The target was a bacterial AraC family ligand binding domain-containing protein: MAYAANKKSKYVYTIEDIPLVPLTETSSTRFVAADGALLSFIQNPPGAVFPMHSHDAVQILIILEGSEEHVCGDEKFTMTAGDVCIHPSGMVHGGTTTTGFKGIDVFIPPREDYLELMAKHGLPTKPNE

The starting binder was a nanobody, numbered sequentially along its chain: QVQLQESGGGLVQAGGSLRLSCAASGRDTSFDSMGWYRQAPGKERELVATILEGNIPLYADSVRGRFTIARDNAKNTVYLQMNSLNPEDTAVYYCNAIRPKKGGVLLDQYWGQGTQVTVSS

The predicted pose of the binder on its target:
């Protein structure tokens, strides 16, 4: 998808104009690659389940709407709008949402598997292109 | 090639108990999570409970404290013990299982055919 053709500036991203990429049968995201970090604007429907997993990238998860029952390491907690969770490198995490939620993930450095997924969808993996 | 078969549904009086079972069969039954959803007539399917790797159970608010999910990996079976049932628990209960697709970030989901639970007053 060539979403960059309608940008007001190469430096400016309008979230609603970024193409959706499916992550699961029901969850989707919008990606923006910045050198050194990857932003993922995620949308998860009610009932979504996130199996336990880990990755080398540090992950900053910001909840904008809704809530999530989250598991990080050996702790369980509810995240709601305005909460921020920081997964250190290699930290095992997962969860589920009964309400659905929208959020932002920031990966530092970018996850290589997500960069590969972006490339498969024809999305730029470098900023401001 | 994966099949999920639910059992244990039926009719029960309010305040009663039922135990649902879901047996997984097929070529590869190693799932990252298994769980239960339910759908009442005229309503959307909703999550009831899921059990993540490491035997970590998560529950919908409406069933917390009354339902217990458990998994027996040796039998490839997930159970839902439902206590203190009320008529609002009446629904078709569906088993669900999730694992990652090989070599990717996407997930495969599998569903059973469902088992009816009816709670009478």
């Amino acid at each position: 998808m060539a979403y960059a053709a309608n940008k007001k500036s190469k430096y400016v991203y309008t979230i609603e104009d970024i193409p959706l990429v499916p992550l699961t049968e029901t969850s989707s995201t919008r990606f923006v690659a910045a050198d050194g970090a990857l932003l993922s604007f995620i949308q998860n429907p009610p009932g979504a389940v996130f199996p336990m997993h880990s990755h080398d990238a540090v992950q900053i998860l910001i909840i904008l709407e809704g809530s999530e029952e989250h598991v990080c390491g050996d702790e369980k907690f509810t995240m709601t709008a305005g909460d921020v969770c920081i997964h250190p490198s290699g930290m095992v995490h997962g969860g589920t949402t009964t309400t659905g939620f929208k959020g932002i993930d920031v990966f530092i450095p970018p996850r290589e598997d997500y960069l590969e997924l972006m490339a498969k969808h024809g999305l730029p993996t470098k900023p401001n292109e | 090639q994966v099949q999920l078969q639910e059992s244990g549904g039926g009719l029960v009086q309010a305040g009663g108990s039922l135990r649902l079972s879901c047996a997984a069969s097929g070529r590869d039954t190693s799932f990252d999570s298994m769980g239960w959803y339910r759908q009442a007539p005229g309503k959307e399917r909703e999550l009831v409970a899921t059990i993540l790797e490491g035997n970590i159970p998560l529950y919908a608010d409406s069933v917390r404290g009354r339902f217990t999910i458990a998994r027996d990996n040796a039998k490839n079976t997930v159970y839902l013990q439902m206590n203190s049932l009320n008529p609002e628990d009446t629904a078709v209960y569906y088993c669900n299982a999730i694992r990652p697709k090989k070599g990717g970030v996407l997930l495969d989901q599998y569903w059973g055919q469902g088992t009816q639970v009816t709670v009478s007053s």

The site centred on the target's nonpolar Val49, Pro51 and Met52. The binder's CDR2 covered Met52 and the target's strand residues Val71, Gly95 and Thr96. CDR3 reached from Pro51 to the target's loop at Leu23 and its helical Asp113, Tyr114 and Leu117. All structures and outcomes here were computed, not measured. Each trial began from the best design so far, called the parent.

Introduced into the binder, Gly103 to Glu and Gln109 to His lowered the predicted affinity. His109 settled against the target's Glu25, which the glutamine had only grazed, but Glu103 found no steady partner and binder Val105 lost the target's Leu117.

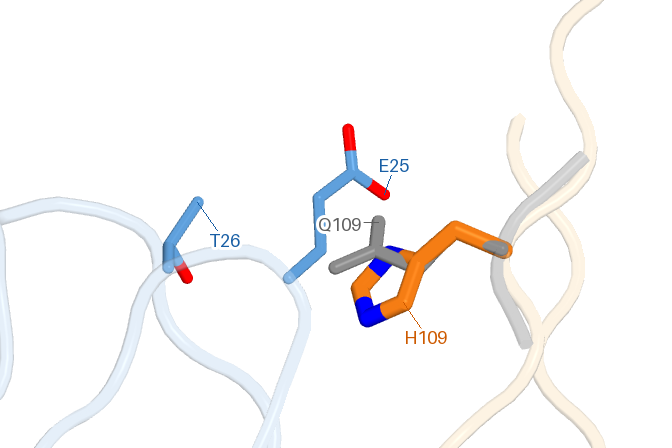
Gln109 to His, with the old side chain gray, the new one orange, and target Glu25 and Thr26 blue. The close-ups each come from a single predicted structure, whose polar contacts are dashed; some don't hold up in repeat predictions, and the text doesn't count them.

Put simply, Thr50 to Val, Leu58 to Tyr, Leu106 to Met and Leu107 to Ser made the modelled binder stick far less tightly. No reliable pose emerged. Leu107 had rested on the target's Thr24 and Pro51, packing that a small polar serine may have been unable to supply.

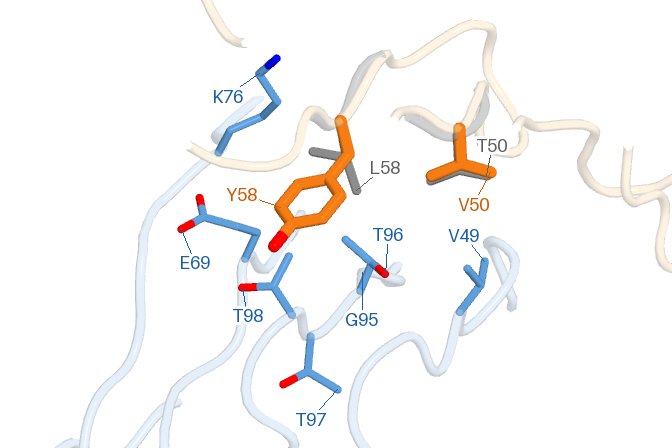
Leu58 to Tyr and Thr50 to Val, overlaid on the parent's pose near target Val49, Lys76 and Thr96.

The outcome of Asp32 to Ile and Leu106 to Thr was a much less stable predicted complex. The original residues had touched the target's Pro51 and Leu23, respectively. Shorter, more polar threonine plausibly suited Leu23 poorly, though the pose was too uncertain to tell.

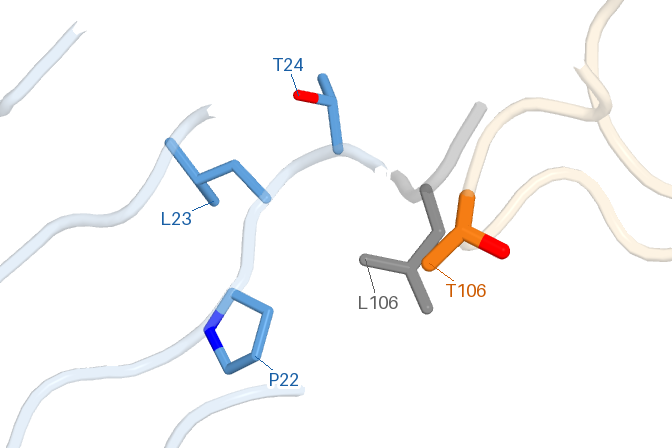
Leu106 to Thr, overlaid on the parent's pose beside target Pro22, Leu23 and Thr24.

Introduced together, Glu53 to Val and Ile56 to Thr severely compromised the predicted affinity and left no dependable pose. Valine could not reproduce Glu53's hydrogen bond to the backbone of target Met52, and threonine offered less nonpolar surface where Ile56 had met the target's Met52 and Val71.

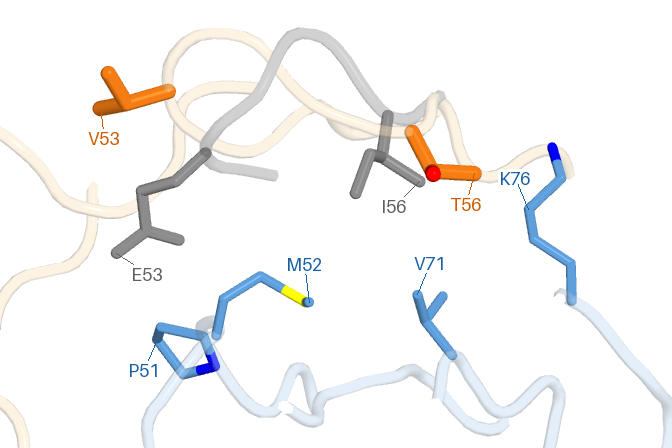
Ile56 to Thr and Glu53 to Val, overlaid on the parent's pose near target Met52 and Val71.

In short, Glu53 to Ser and Ile98 to Phe loosened the predicted binding. Ser53 lost the hydrogen bond to target Met52, while Phe98 covered the same target residues as the isoleucine, Val49 and Pro51. A new hydrogen bond from binder Gln109 to target Glu25 apparently did not compensate.

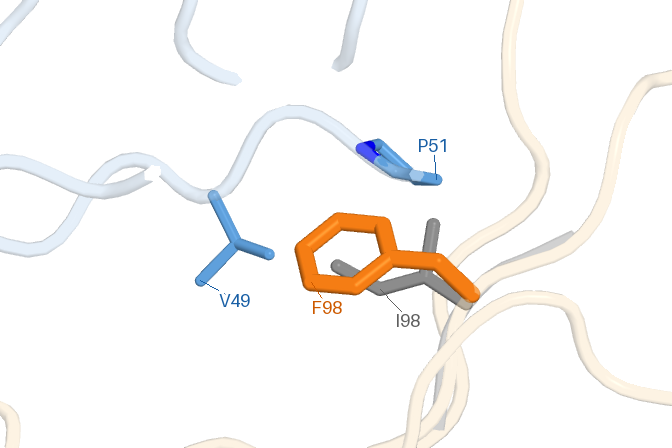
Ile98 to Phe beside target Val49 and Pro51.

The outcome of Glu53 to Thr, Pro57 to Thr, Lys101 to Arg and Val105 to Gly was a greatly destabilized modelled complex. Glycine removed the side chain that had leaned on the target's Asp113, Tyr114 and Leu117, but without a trustworthy pose the cause remained open.

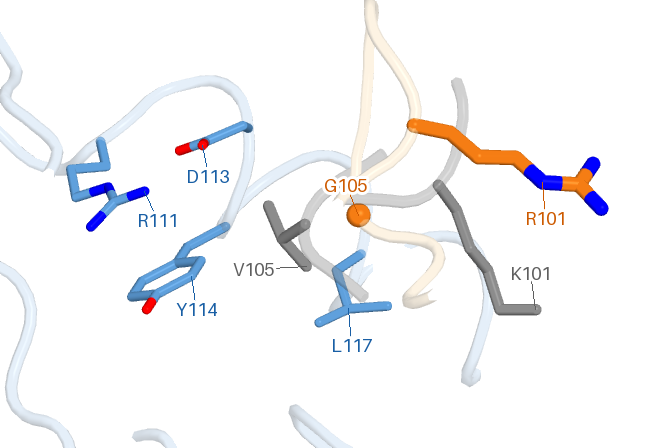
Val105 to Gly and Lys101 to Arg, overlaid on the parent's pose near target Arg111, Asp113, Tyr114 and Leu117.

Introduced into the parent, Leu52 to Ile, Glu53 to Gln, Leu58 to Ala and Leu106 to Arg gave a far lower computed affinity and an uncertain placement. Alanine probably could not span the target's Val71, Gly95 and Thr96 as leucine had, and arginine brought charge to a position facing the target's nonpolar Leu23.

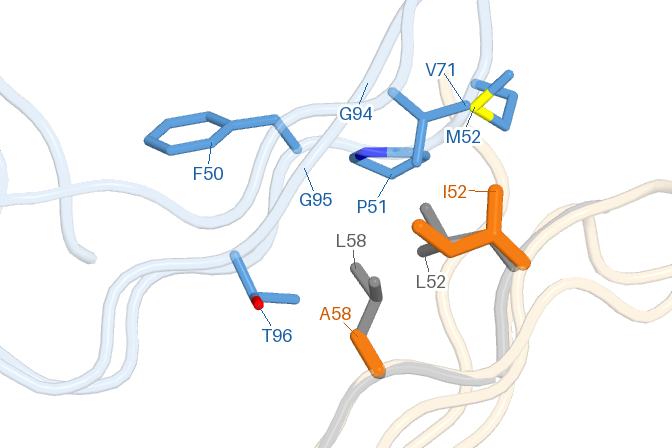
Leu52 to Ile and Leu58 to Ala with target Met52, Val71, Gly95 and Thr96.

Put simply, Leu52 to Val, Glu53 to Val, Leu58 to Ile and Leu106 to Phe were predicted to make the binder stick much less tightly. No convincing pose was found. Each leucine gave way to another nonpolar residue, so shape may have mattered against the target's Met52, Val71 and Leu23, as may the lost hydrogen bond from binder Glu53.

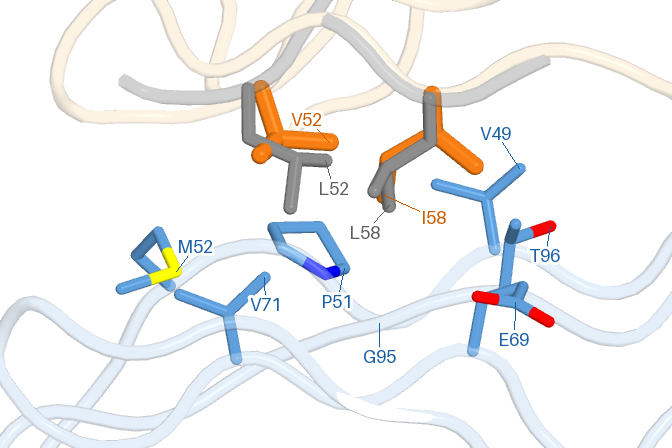
Leu58 to Ile and Leu52 to Val, overlaid on the parent's pose near target Met52, Val71 and Thr96.

The result of Thr50 to Ala, Pro57 to Leu, Leu58 to Met and Val105 to Phe was a far less stable predicted complex, with no settled geometry. Alanine may have thinned the packing on the target's Val49 and Thr96, and phenylalanine may have crowded its helix.

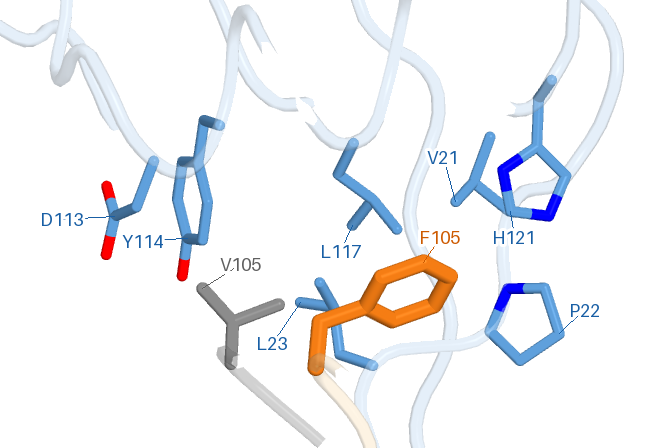
Val105 to Phe, overlaid on the parent's pose near target Leu23, Tyr114 and Leu117.

Introduced as a pair, Ser33 to Asn and Gln109 to Glu reduced the expected affinity. Asn33 made fuller contact with target Val49 than serine had, but Glu109 placed a negative charge near target Glu25, a likely repulsion. The starting design remained the parent.

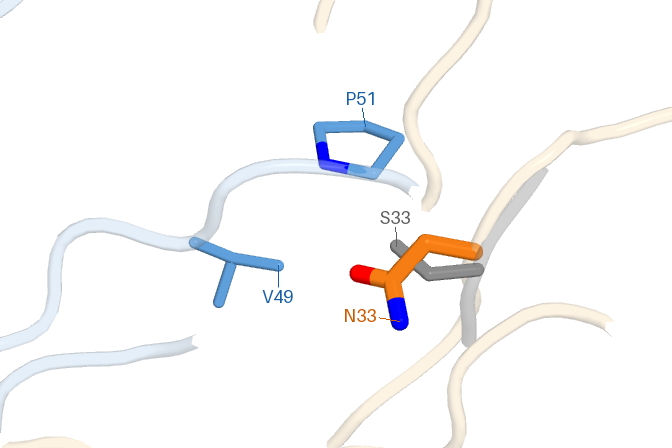
Ser33 to Asn beside target Val49 and Pro51.

Put simply, Glu53 to Thr, Pro100 to Ile, Lys102 to Gly and Gln109 to His made the modelled binder stick more tightly. Ile100 reached the target's Pro51, whereas the proline had lacked a steady partner, and His109 lay against target Glu25. Binder Leu47 and Leu58 picked up the target's Val49 and Lys76, respectively, while binder position 102 still made no lasting contact. The added packing perhaps outweighed the losses: Thr53 only brushed target Met52, without the hydrogen bond, and Val105 left target Leu117. All four mutations were carried forward.

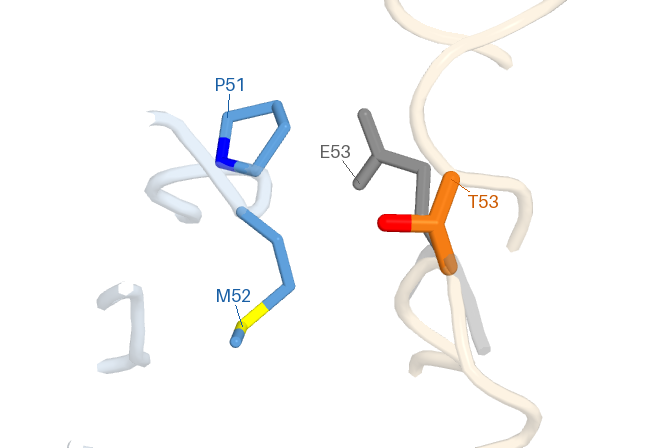
Glu53 to Thr beside target Pro51 and Met52.

The outcome of Leu58 to Val, Gly104 to Trp, Val105 to Ala and Leu107 to Ile was a sharply destabilized computed complex, whose contacts could not be trusted. Valine and alanine shortened side chains that had rested on the target's strands and helix, and tryptophan may not have fitted where glycine had skimmed target Arg111.

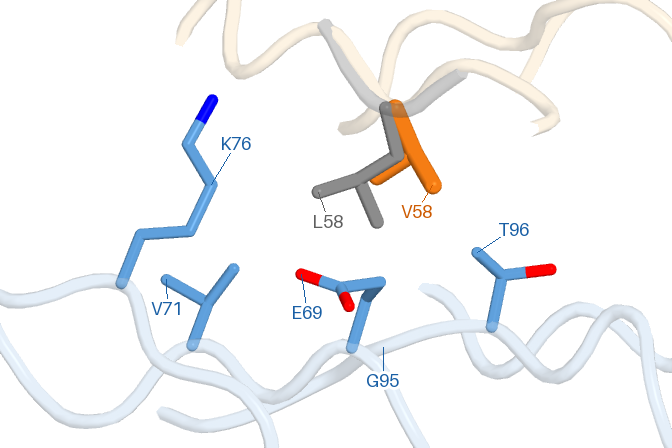
Leu58 to Val, overlaid on the parent's pose near target Val71, Lys76 and Thr96.

Introduced into the same parent, Asp32 to Ser, Gly104 to Leu, Leu106 to Val and His109 to Leu greatly lowered the predicted affinity. The binder could not be placed reliably. Packing on the target's Pro51, Leu23 and Glu25 was put at risk, and losing the glycine may have restricted how CDR3 could bend.

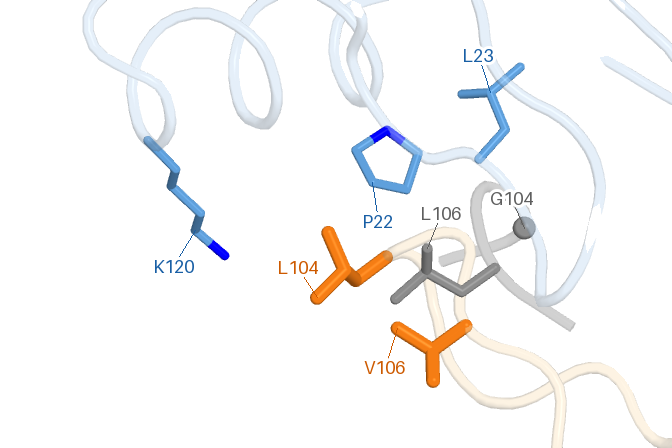
Gly104 to Leu and Leu106 to Val, overlaid on the parent's pose near target Pro22, Leu23 and Lys120.

In plain terms, Pro57 to Thr and Leu58 to Phe tightened the predicted binding. Thr57 kept the backbone hydrogen bond to target Lys76. Phe58 retained the leucine's partners and added target Glu69, suggesting that a broad ring suited this strand surface. Binder Leu52 also gained target Pro51, and framework Trp111 formed a hydrogen bond with target Glu25. This design became the parent.

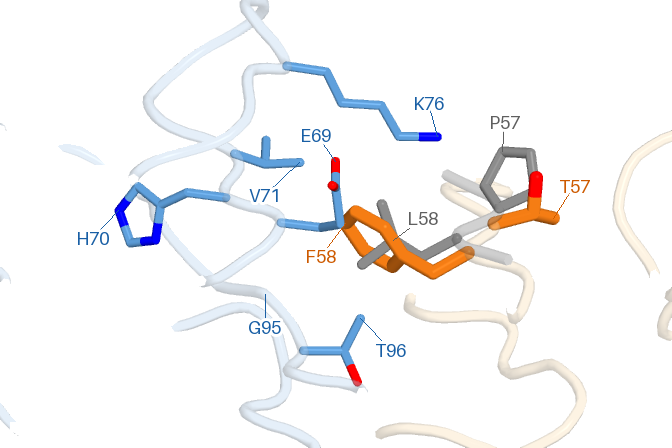
Leu58 to Phe and Pro57 to Thr with target Glu69, Val71, Lys76 and Thr96.

The outcome of Gly103 to Glu and Val105 to Gly was a more stable predicted complex. Where glycine had only grazed target Asp113, Glu103 lay against the target's His55 and Asp113, formed a salt bridge with its Arg111 and made a backbone hydrogen bond to Asp113, despite their like charges. Gly105 gave up the valine's packing on the helix, but the backbone of binder Gly104 bonded to target Arg111 and Tyr114, and binder Leu106 reached target Leu117. The extra flexibility may have let CDR3 settle differently. Both mutations, each seen earlier in a losing combination, were kept.

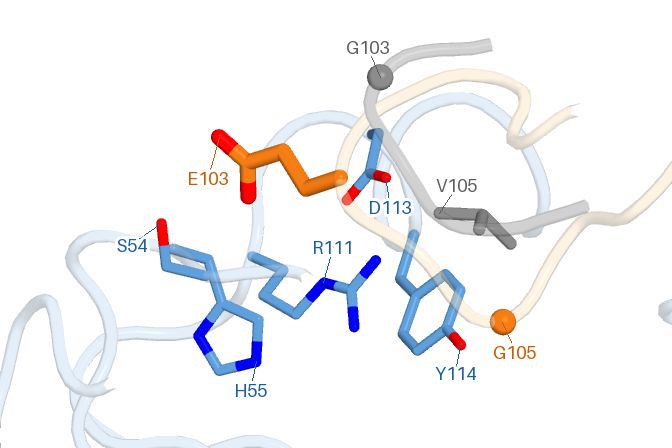
Gly103 to Glu and Val105 to Gly, with the old binder overlaid on the new pose near target His55, Arg111, Asp113 and Tyr114.

Introduced into this parent, Thr29 to Val and Lys101 to Arg gave a much weaker predicted affinity. Neither new residue touched the target steadily, and Lys101 had only brushed target Asp113. Binder Glu103 gained a backbone hydrogen bond to target Arg111, but Asp32 and Leu52 lost target Pro51, and Phe58 lost target Gly95. The contacts at the mutated positions did not explain so large a drop.

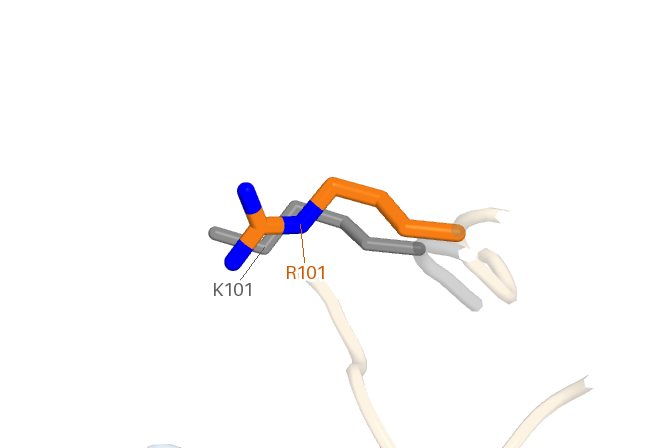
Lys101 to Arg, with no target residue close enough to draw.

The best design combined Glu53 to Thr, Pro57 to Thr, Leu58 to Phe, Pro100 to Ile, Lys102 to Gly, Gly103 to Glu, Val105 to Gly and Gln109 to His. It had a confidently modelled interface and was predicted to bind far better than the start: QVQLQESGGGLVQAGGSLRLSCAASGRDTSFDSMGWYRQAPGKERELVATILTGNITFYADSVRGRFTIARDNAKNTVYLQMNSLNPEDTAVYYCNAIRIKGEGGLLDHYWGQGTQVTVSS

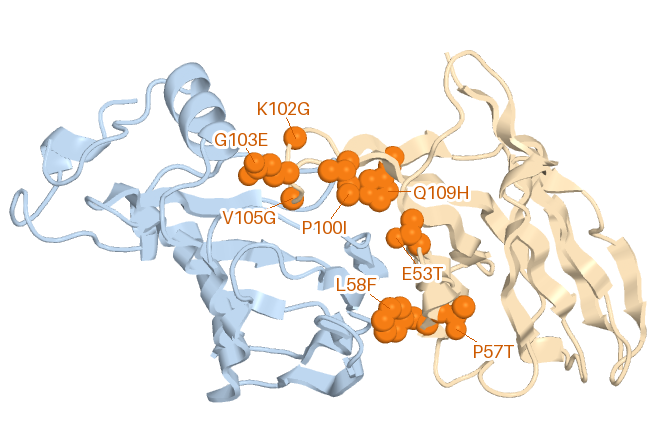
The whole final complex, with the target pale blue, the binder pale orange and the side chains that differ from the start as orange spheres.

For this target, the predictions favored largely nonpolar cover over Val49, Pro51 and Met52, supplied by binder Leu47, Thr50, Leu52, Ile56, Ile98 and Ile100. They favored phenylalanine at binder position 58 against the strands, and leucines at 106 and 107 along the target's Leu23 loop. Around that core, they favored an acidic binder Glu103 facing target Arg111, followed by flexible glycines, and histidine rather than an acid at position 109 near target Glu25. Hydrogen bonds from binder Tyr37, Thr57 and Trp111 to target Gly47, Lys76 and Glu25 rounded out the interface.

The predictions disfavored every combination that replaced binder Asp32, Thr50, Leu52, Ile56, Leu106 or Leu107, put bulk at 104, or placed arginine at 101. The same held for tyrosine, alanine, isoleucine, methionine or valine at 58. Because mutations always came in groups, these preferences applied to combinations, and no single residue could be given the credit or the blame.